Nanobody mutations at the surface of a bacterial DUF2442 domain-containing protein

The site on this bacterial DUF2442 domain-containing protein poses a mixed chemical problem. Aromatic and other nonpolar side chains lie beside acidic ones, a glycine-rich loop and the exposed edge of a strand, so a binder that covers them displaces water from greasy and polar groups alike. The binder here is a nanobody (VHH) of 124 residues. All structures and binding effects described are computed, and none is measured.

Target sequence: MILHVTDAKHLQDYQIWLKFNDDAEGVVDLSKELWGGMFEPLKDLSLFSQVKLDTELDTIVWPNGADLAPEFLHELLQQSQGTQHV

Starting nanobody: EVQLVESGGGLVQPGGSLTLSCAASGFTVSDSANAWYRQAPGKKRELVAGIDLGGGTGYMDSVKGRFTISRDNAKNSVYLQMNSLRAEDTAVYYCATDKYEITGGRVRILSRLWGQGTLVTVSS

Modelled complex:
Amino acid sequence: MILHVTDAKHLQDYQIWLKFNDDAEGVVDLSKELWGGMFEPLKDLSLFSQVKLDTELDTIVWPNGADLAPEFLHELLQQSQGTQHV
Amino acid sequence: EVQLVESGGGLVQPGGSLTLSCAASGFTVSDSANAWYRQAPGKKRELVAGIDLGGGTGYMDSVKGRFTISRDNAKNSVYLQMNSLRAEDTAVYYCATDKYEITGGRVRILSRLWGQGTLVTVSS
């Protein structure tokens, strides 16, 4: 099964709640990922909060063209084990 | 087979300097984004500095003006120059490389490769 992000919501700061097509769900903190040309501008919370689920790409995207592969996000979620929300 | 090998860590006094090196093999550093992270005992790994495909750099606030990331394509290596070191800079420093997919003005992070780390201790 190809991994997809099926739902997403910006919570606060750089935290996003994610749900995947394998039923995994939880919160990832992207504060450590916001560096480099396309991702550095996302440190601005007014831009970061404009994250949306793109059903063509099956992942979260930002208006400036930055996105993160579902597999990358899923790994970040797995690394956050030991803290559970939603 | 791809790998990243960090070196240059050690013991240094506050106010001192160190240069960390990250040698890449199995891929070309200029074709990827590269970063330094650090992890102090009992703490989460945190981003220190990054350099993207175009050579653009970014730094965490606490190291801006003190640390400089650079890339030497001829040596296939990434460096972190650390100046004005403080006790809170003590950590294991990790080199990381992000594989990008670039399509029609979009940039996607696909995956990340980590080095094994080099210890920096700043102690008076």

Numbering is sequential along each chain and follows no antibody scheme. In the starting model, Val107 and Ile109 of the binder's CDR3 loop form backbone hydrogen bonds with target Gly65, Asp67 and Ala69, while binder Ala33, Ala35 and Leu47 gather around target Trp35. Each trial mutates the parent sequence, meaning the best design so far, and is compared with it.

Trial 1 is D52L in CDR2, where Asp52 rests against target Gly36 and hydrogen-bonds to the backbone of Gly37. On this prediction, D52L would make binding much weaker. The variant cannot be placed reliably on the target, so its contacts are unknown. Leucine cannot make that hydrogen bond and may be a poor match for exposed loop backbone.

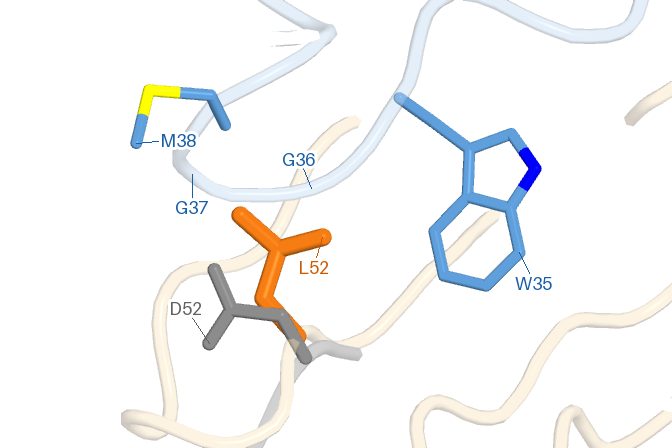
D52L laid onto the parent's pose, with the old side chain in gray, the new one in orange and target Trp35, Gly36, Gly37 and Met38 in blue. In every panel, a dashed line is a polar contact in that particular model; some don't hold up in repeat predictions, and the text doesn't count them.

Trial 2 is G58H, at a CDR2 glycine with no consistent target contact. With G58H, the nanobody likely ranks above the parent sequence as a binder. His58 lies against target Trp35 and Gly36, although binder Ala33 loses its contact with Trp35. The ring probably helps by covering surface that glycine cannot reach. G58H is carried forward.

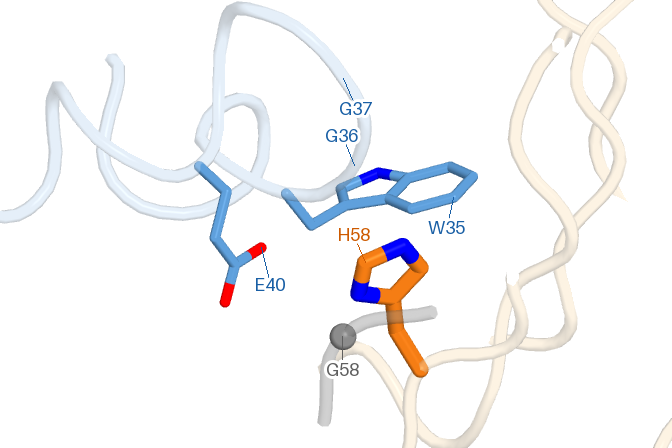
G58H with target Trp35, Gly36, Gly37 and Glu40.

Trial 3 is G105D in CDR3, where Gly105 only grazes target Met38, Asn64 and Gly65. G105D is expected to leave affinity for the target about the same. Asp105 stays just as peripheral, and binder Ala33 regains its contact with target Trp35. The added charge seems to find no partner, and the parent sequence keeps glycine.

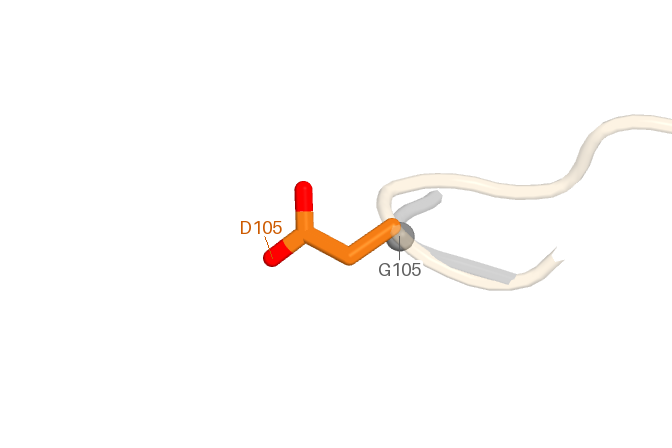
G105D, with no target residue close enough to be drawn.

Trial 4 is R112Y in CDR3. Arg112 forms a salt bridge with target Glu33 and leans on Phe72. In silico, R112Y should lower affinity sharply. No dependable bound structure emerges, so the loss of the charge pair is a plausible cause but no more than that.

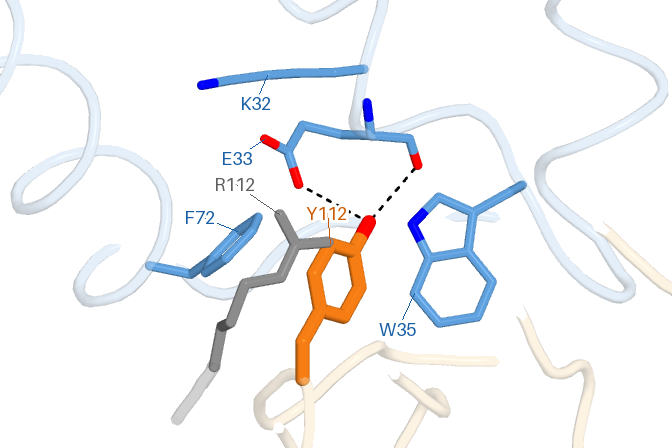
R112Y with target Lys32, Glu33, Trp35 and Phe72.

Trial 5 is N34L in CDR1, where Asn34 has only marginal contact with target Trp35. The prediction is that N34L would weaken binding. Leu34 is equally marginal. Elsewhere, binder His58 loses touch with target Gly36, and binder Lys44 gains a hydrogen bond to the backbone of target Ser80. The effect may be indirect, through a shift in how the nanobody sits.

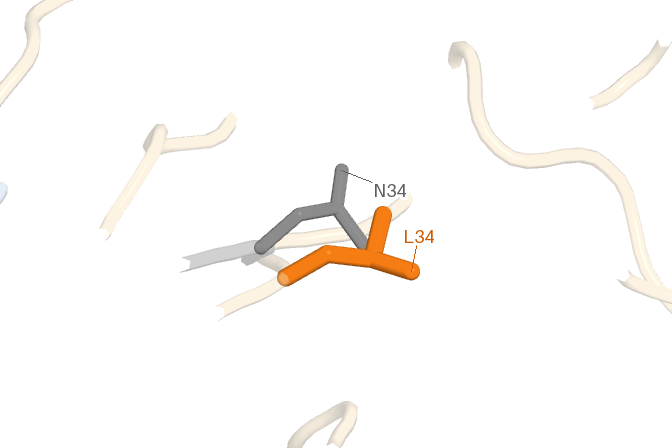
N34L, with no target residue near enough to show.

Trial 6 is I109K in CDR3. Ile109 sits against target Phe39, Leu68 and Phe72, and its backbone pairs with Asp67 and Ala69. With I109K, the binder is predicted to outrank the parent sequence. Lys109 keeps all these contacts and adds both a salt bridge to target Glu33 and a hydrogen bond to that residue's backbone. Binder Arg108 also gains a hydrogen bond to the backbone of target Leu57. Lysine's methylene chain apparently does the nonpolar work of isoleucine while its amino group reaches the acid. I109K joins G58H in the parent sequence.

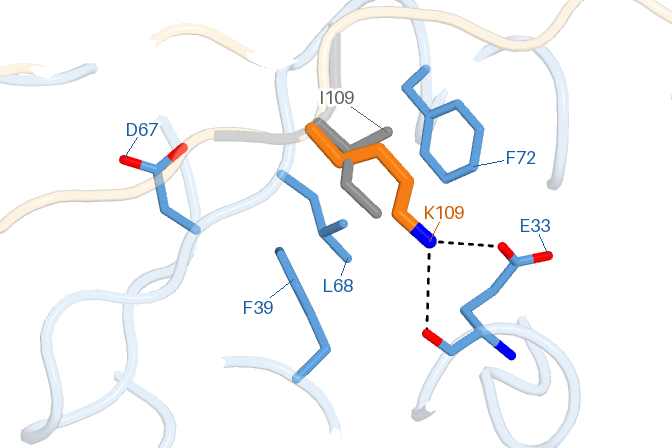
I109K with target Glu33, Phe39, Asp67, Leu68 and Phe72.

Trial 7 is S111Y, at a CDR3 serine that just brushes target Phe72. S111Y is expected to lower affinity for the target. Despite its size, tyrosine engages Phe72 no further, and the contacts do not explain the loss.

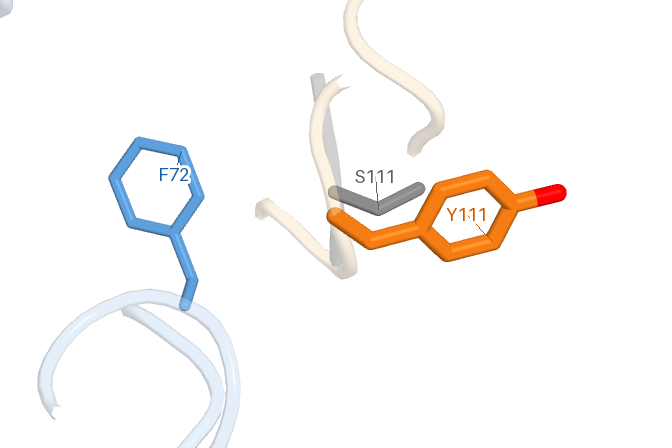
S111Y with target Phe72.

Trial 8 is Y100F in CDR3, where Tyr100 lies against target Phe39. In silico, Y100F should raise affinity. Phe100 keeps the same contact. One possible reason is that the tyrosine hydroxyl is costly to shield from water beside a nonpolar ring, though no change in contacts confirms this. Y100F is kept, making the parent sequence G58H/Y100F/I109K.

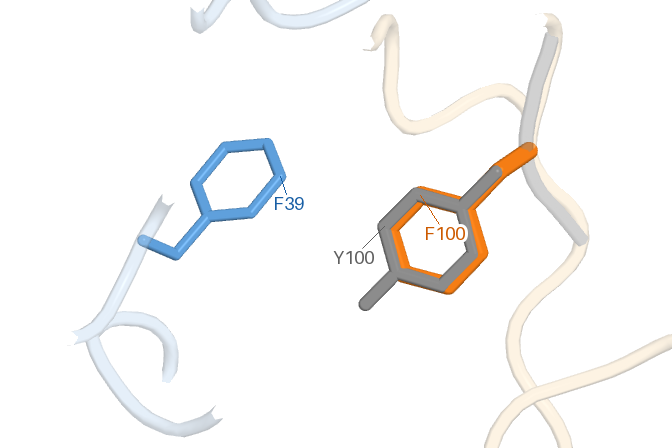
Y100F with target Phe39.

Trial 9 applies S111Y to this new parent, in which Ser111 still only skims target Phe72. On this prediction, the mutation would again make binding weaker. Tyr111 remains at the fringe of the interface, so phenylalanine at binder position 100 does not appear to make it any more useful.

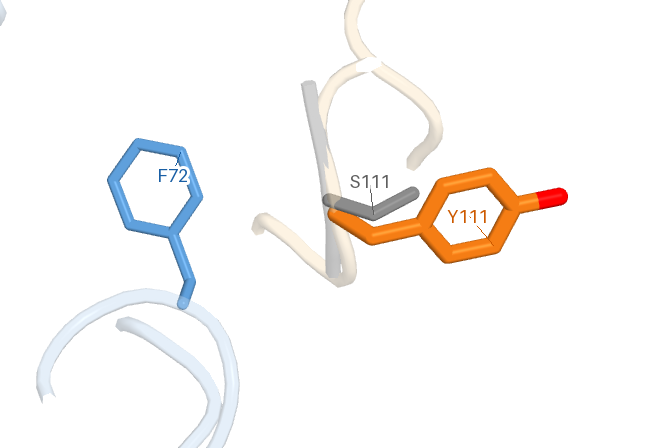
S111Y in the updated parent sequence, with target Phe72.

Trial 10 is K109V. Lys109 bonds to target Glu33, lies along Phe39, Leu68 and Phe72, and pairs its backbone with Asp67 and Ala69. With K109V, the binder likely ranks below the parent sequence. Valine retains the nonpolar contacts and backbone pairing but loses both bonds to Glu33. A close approach between the like charges of binder Asp98 and target Glu33 also disappears, which seemingly does not make up for the loss.

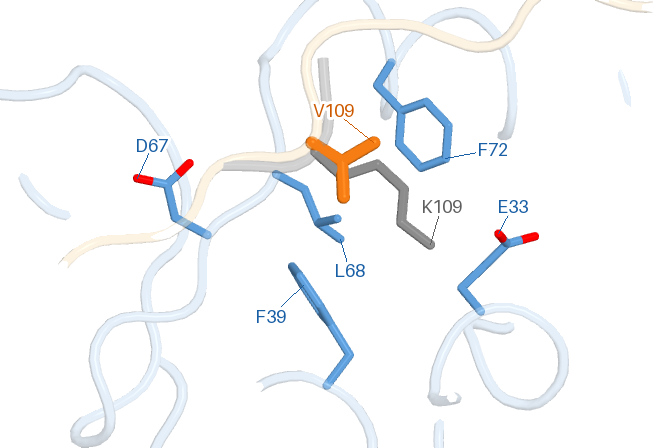
K109V with target Glu33, Phe39, Asp67, Leu68 and Phe72.

Trial 11 is R112Y on the current parent sequence, where the only contact of Arg112 is its salt bridge with target Glu33. The mutation is expected to lower affinity. Tyr112 hydrogen-bonds to target Glu33 and Trp35 and presses against Trp35 and Phe72. Binder Ala33 and Tyr37 gain packing against Trp35, and Tyr37 bonds to the backbone of target Lys32. Meanwhile binder His58 parts from Trp35 and Gly36, and binder Asp98 is no longer near Glu33. The new contacts are probably worth less than the salt bridge and histidine packing they replace.

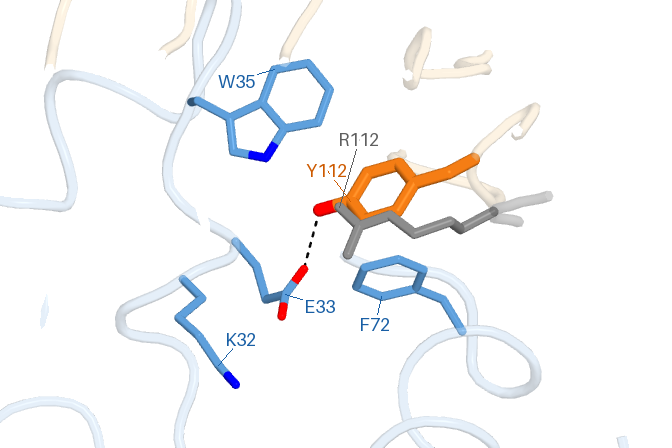
R112Y in the updated parent sequence, with target Lys32, Glu33, Trp35 and Phe72.

Trial 12 is S111L, at the serine on the edge of target Phe72. In silico, S111L should reduce affinity. Leucine also makes only glancing contact. Since aliphatic and aromatic replacements both lose, bulk here may disturb the shape of CDR3 itself.

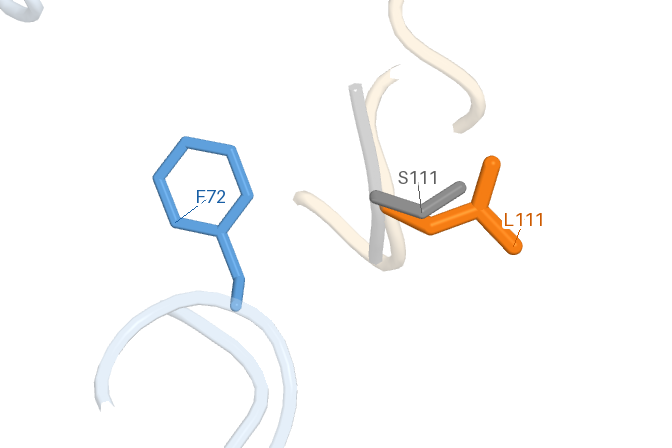
S111L with target Phe72.

Trial 13 is R108G in CDR3. Arg108 forms a salt bridge with target Asp67, lies against Asp67 and Ala69, and hydrogen-bonds to the backbone of Leu57. As modelled, R108G would make binding weaker. Only a faint contact with Asp67 survives. The missing side chain is the likely cause, and glycine may also loosen a segment that pairs with the target strand.

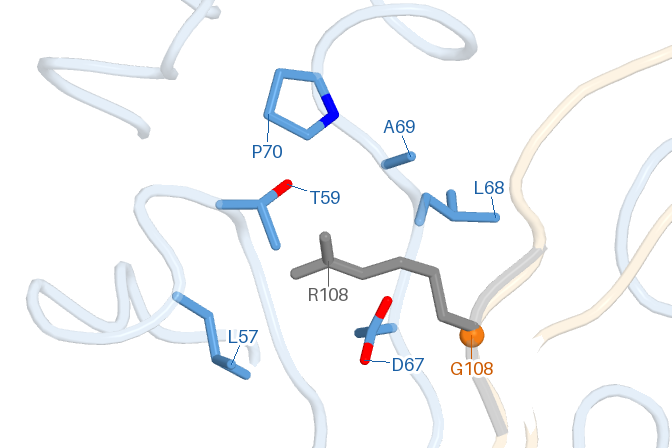
R108G with target Leu57, Thr59, Asp67, Leu68, Ala69 and Pro70.

Trial 14 is R108D, replacing the same arginine that engages target Leu57, Asp67 and Ala69. With R108D, the binder likely ranks far below the parent sequence. Asp108 hydrogen-bonds to the backbone of Ala69 but sets its negative charge against Asp67. Binder Tyr37 loses a hydrogen bond to target Trp35, binder Arg106 its contact with Leu57, and binder Lys109 its bond to the backbone of Glu33. Repulsion that unsettles the wider interface would explain why reversing the charge costs more than removing it.

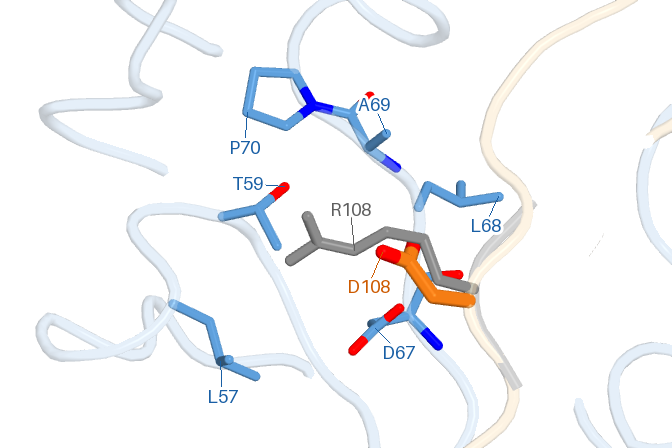
R108D with target Leu57, Thr59, Asp67, Leu68, Ala69 and Pro70.

Trial 15 is K109Y, at the lysine that reaches across target Phe39, Leu68 and Phe72 to Glu33. K109Y is expected to lower affinity greatly. As with valine, the nonpolar contacts and backbone pairing remain, the bonds to Glu33 vanish, and binder Asp98 is no longer close to that acid. The contacts do not say why tyrosine fares worse than valine, but its rigid ring may fit poorly.

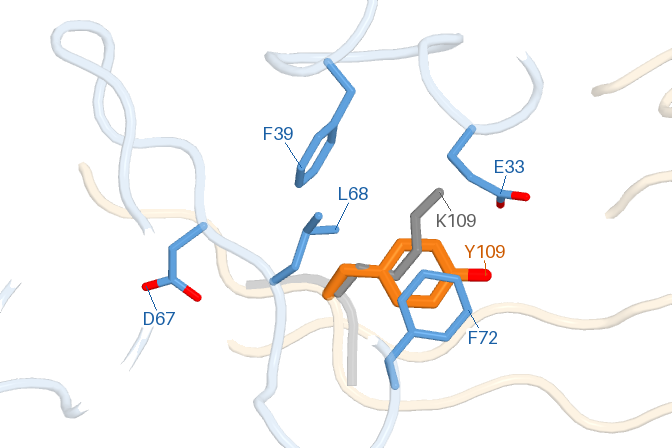
K109Y with target Glu33, Phe39, Asp67, Leu68 and Phe72.

Trial 16 is R106K in CDR3, where Arg106 rests on target Leu57 and Val61 and forms a salt bridge with Asp67. In silico, R106K should lower affinity. Lys106 gives up those contacts and touches target Gly65 instead. Positive charge alone appears insufficient, and the longer reach and flat guanidinium group of arginine probably matter.

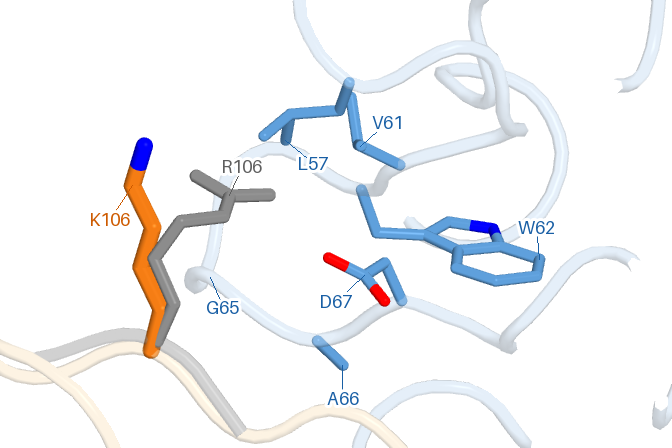
R106K with target Leu57, Val61, Trp62, Gly65, Ala66 and Asp67.

The best design overall is G58H/Y100F/I109K. It is predicted to bind far better than the starting nanobody, and its interface is modelled with confidence.

Final nanobody: EVQLVESGGGLVQPGGSLTLSCAASGFTVSDSANAWYRQAPGKKRELVAGIDLGGGTHYMDSVKGRFTISRDNAKNSVYLQMNSLRAEDTAVYYCATDKFEITGGRVRKLSRLWGQGTLVTVSS

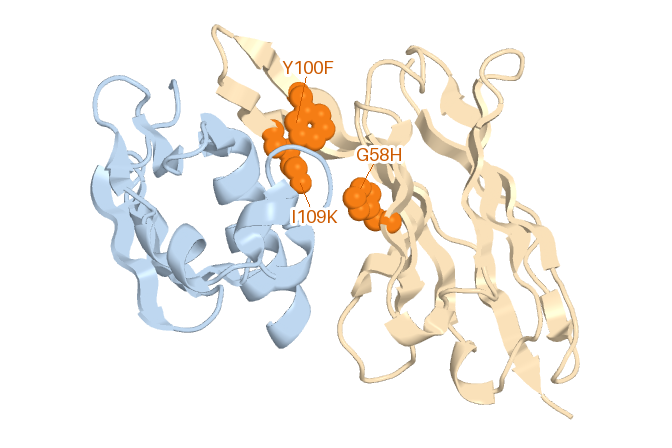
The whole final complex, with the target in pale blue, the binder in pale orange and the side chains changed by G58H/Y100F/I109K as orange spheres.

The predictions favor a binder whose CDR3 pairs its backbone with the target strand at Gly65, Asp67 and Ala69 and brings positive side chains to the nearby acids. Binder Arg106 and Arg108 serve target Asp67, while Lys109 and Arg112 serve target Glu33. Side-chain shape seems to count as well as charge: position 106 prefers arginine to lysine, and position 109 does best with a flexible chain that crosses nonpolar surface and ends in a positive group.

Around this core, the models favor phenylalanine at binder position 100 against target Phe39, histidine at 58 against target Trp35 and Gly36 with a hydrogen bond to Glu40, and the small polar Asp52 beside the target's glycine loop. Binder Ala35, Tyr37 and Leu47 complete the surroundings of Trp35, and binder Val107 covers target Met38. The changes to avoid are removing the positive charge at binder positions 108, 109 or 112, placing an acid at 108, putting leucine at 34 or 52, and adding bulk at 111.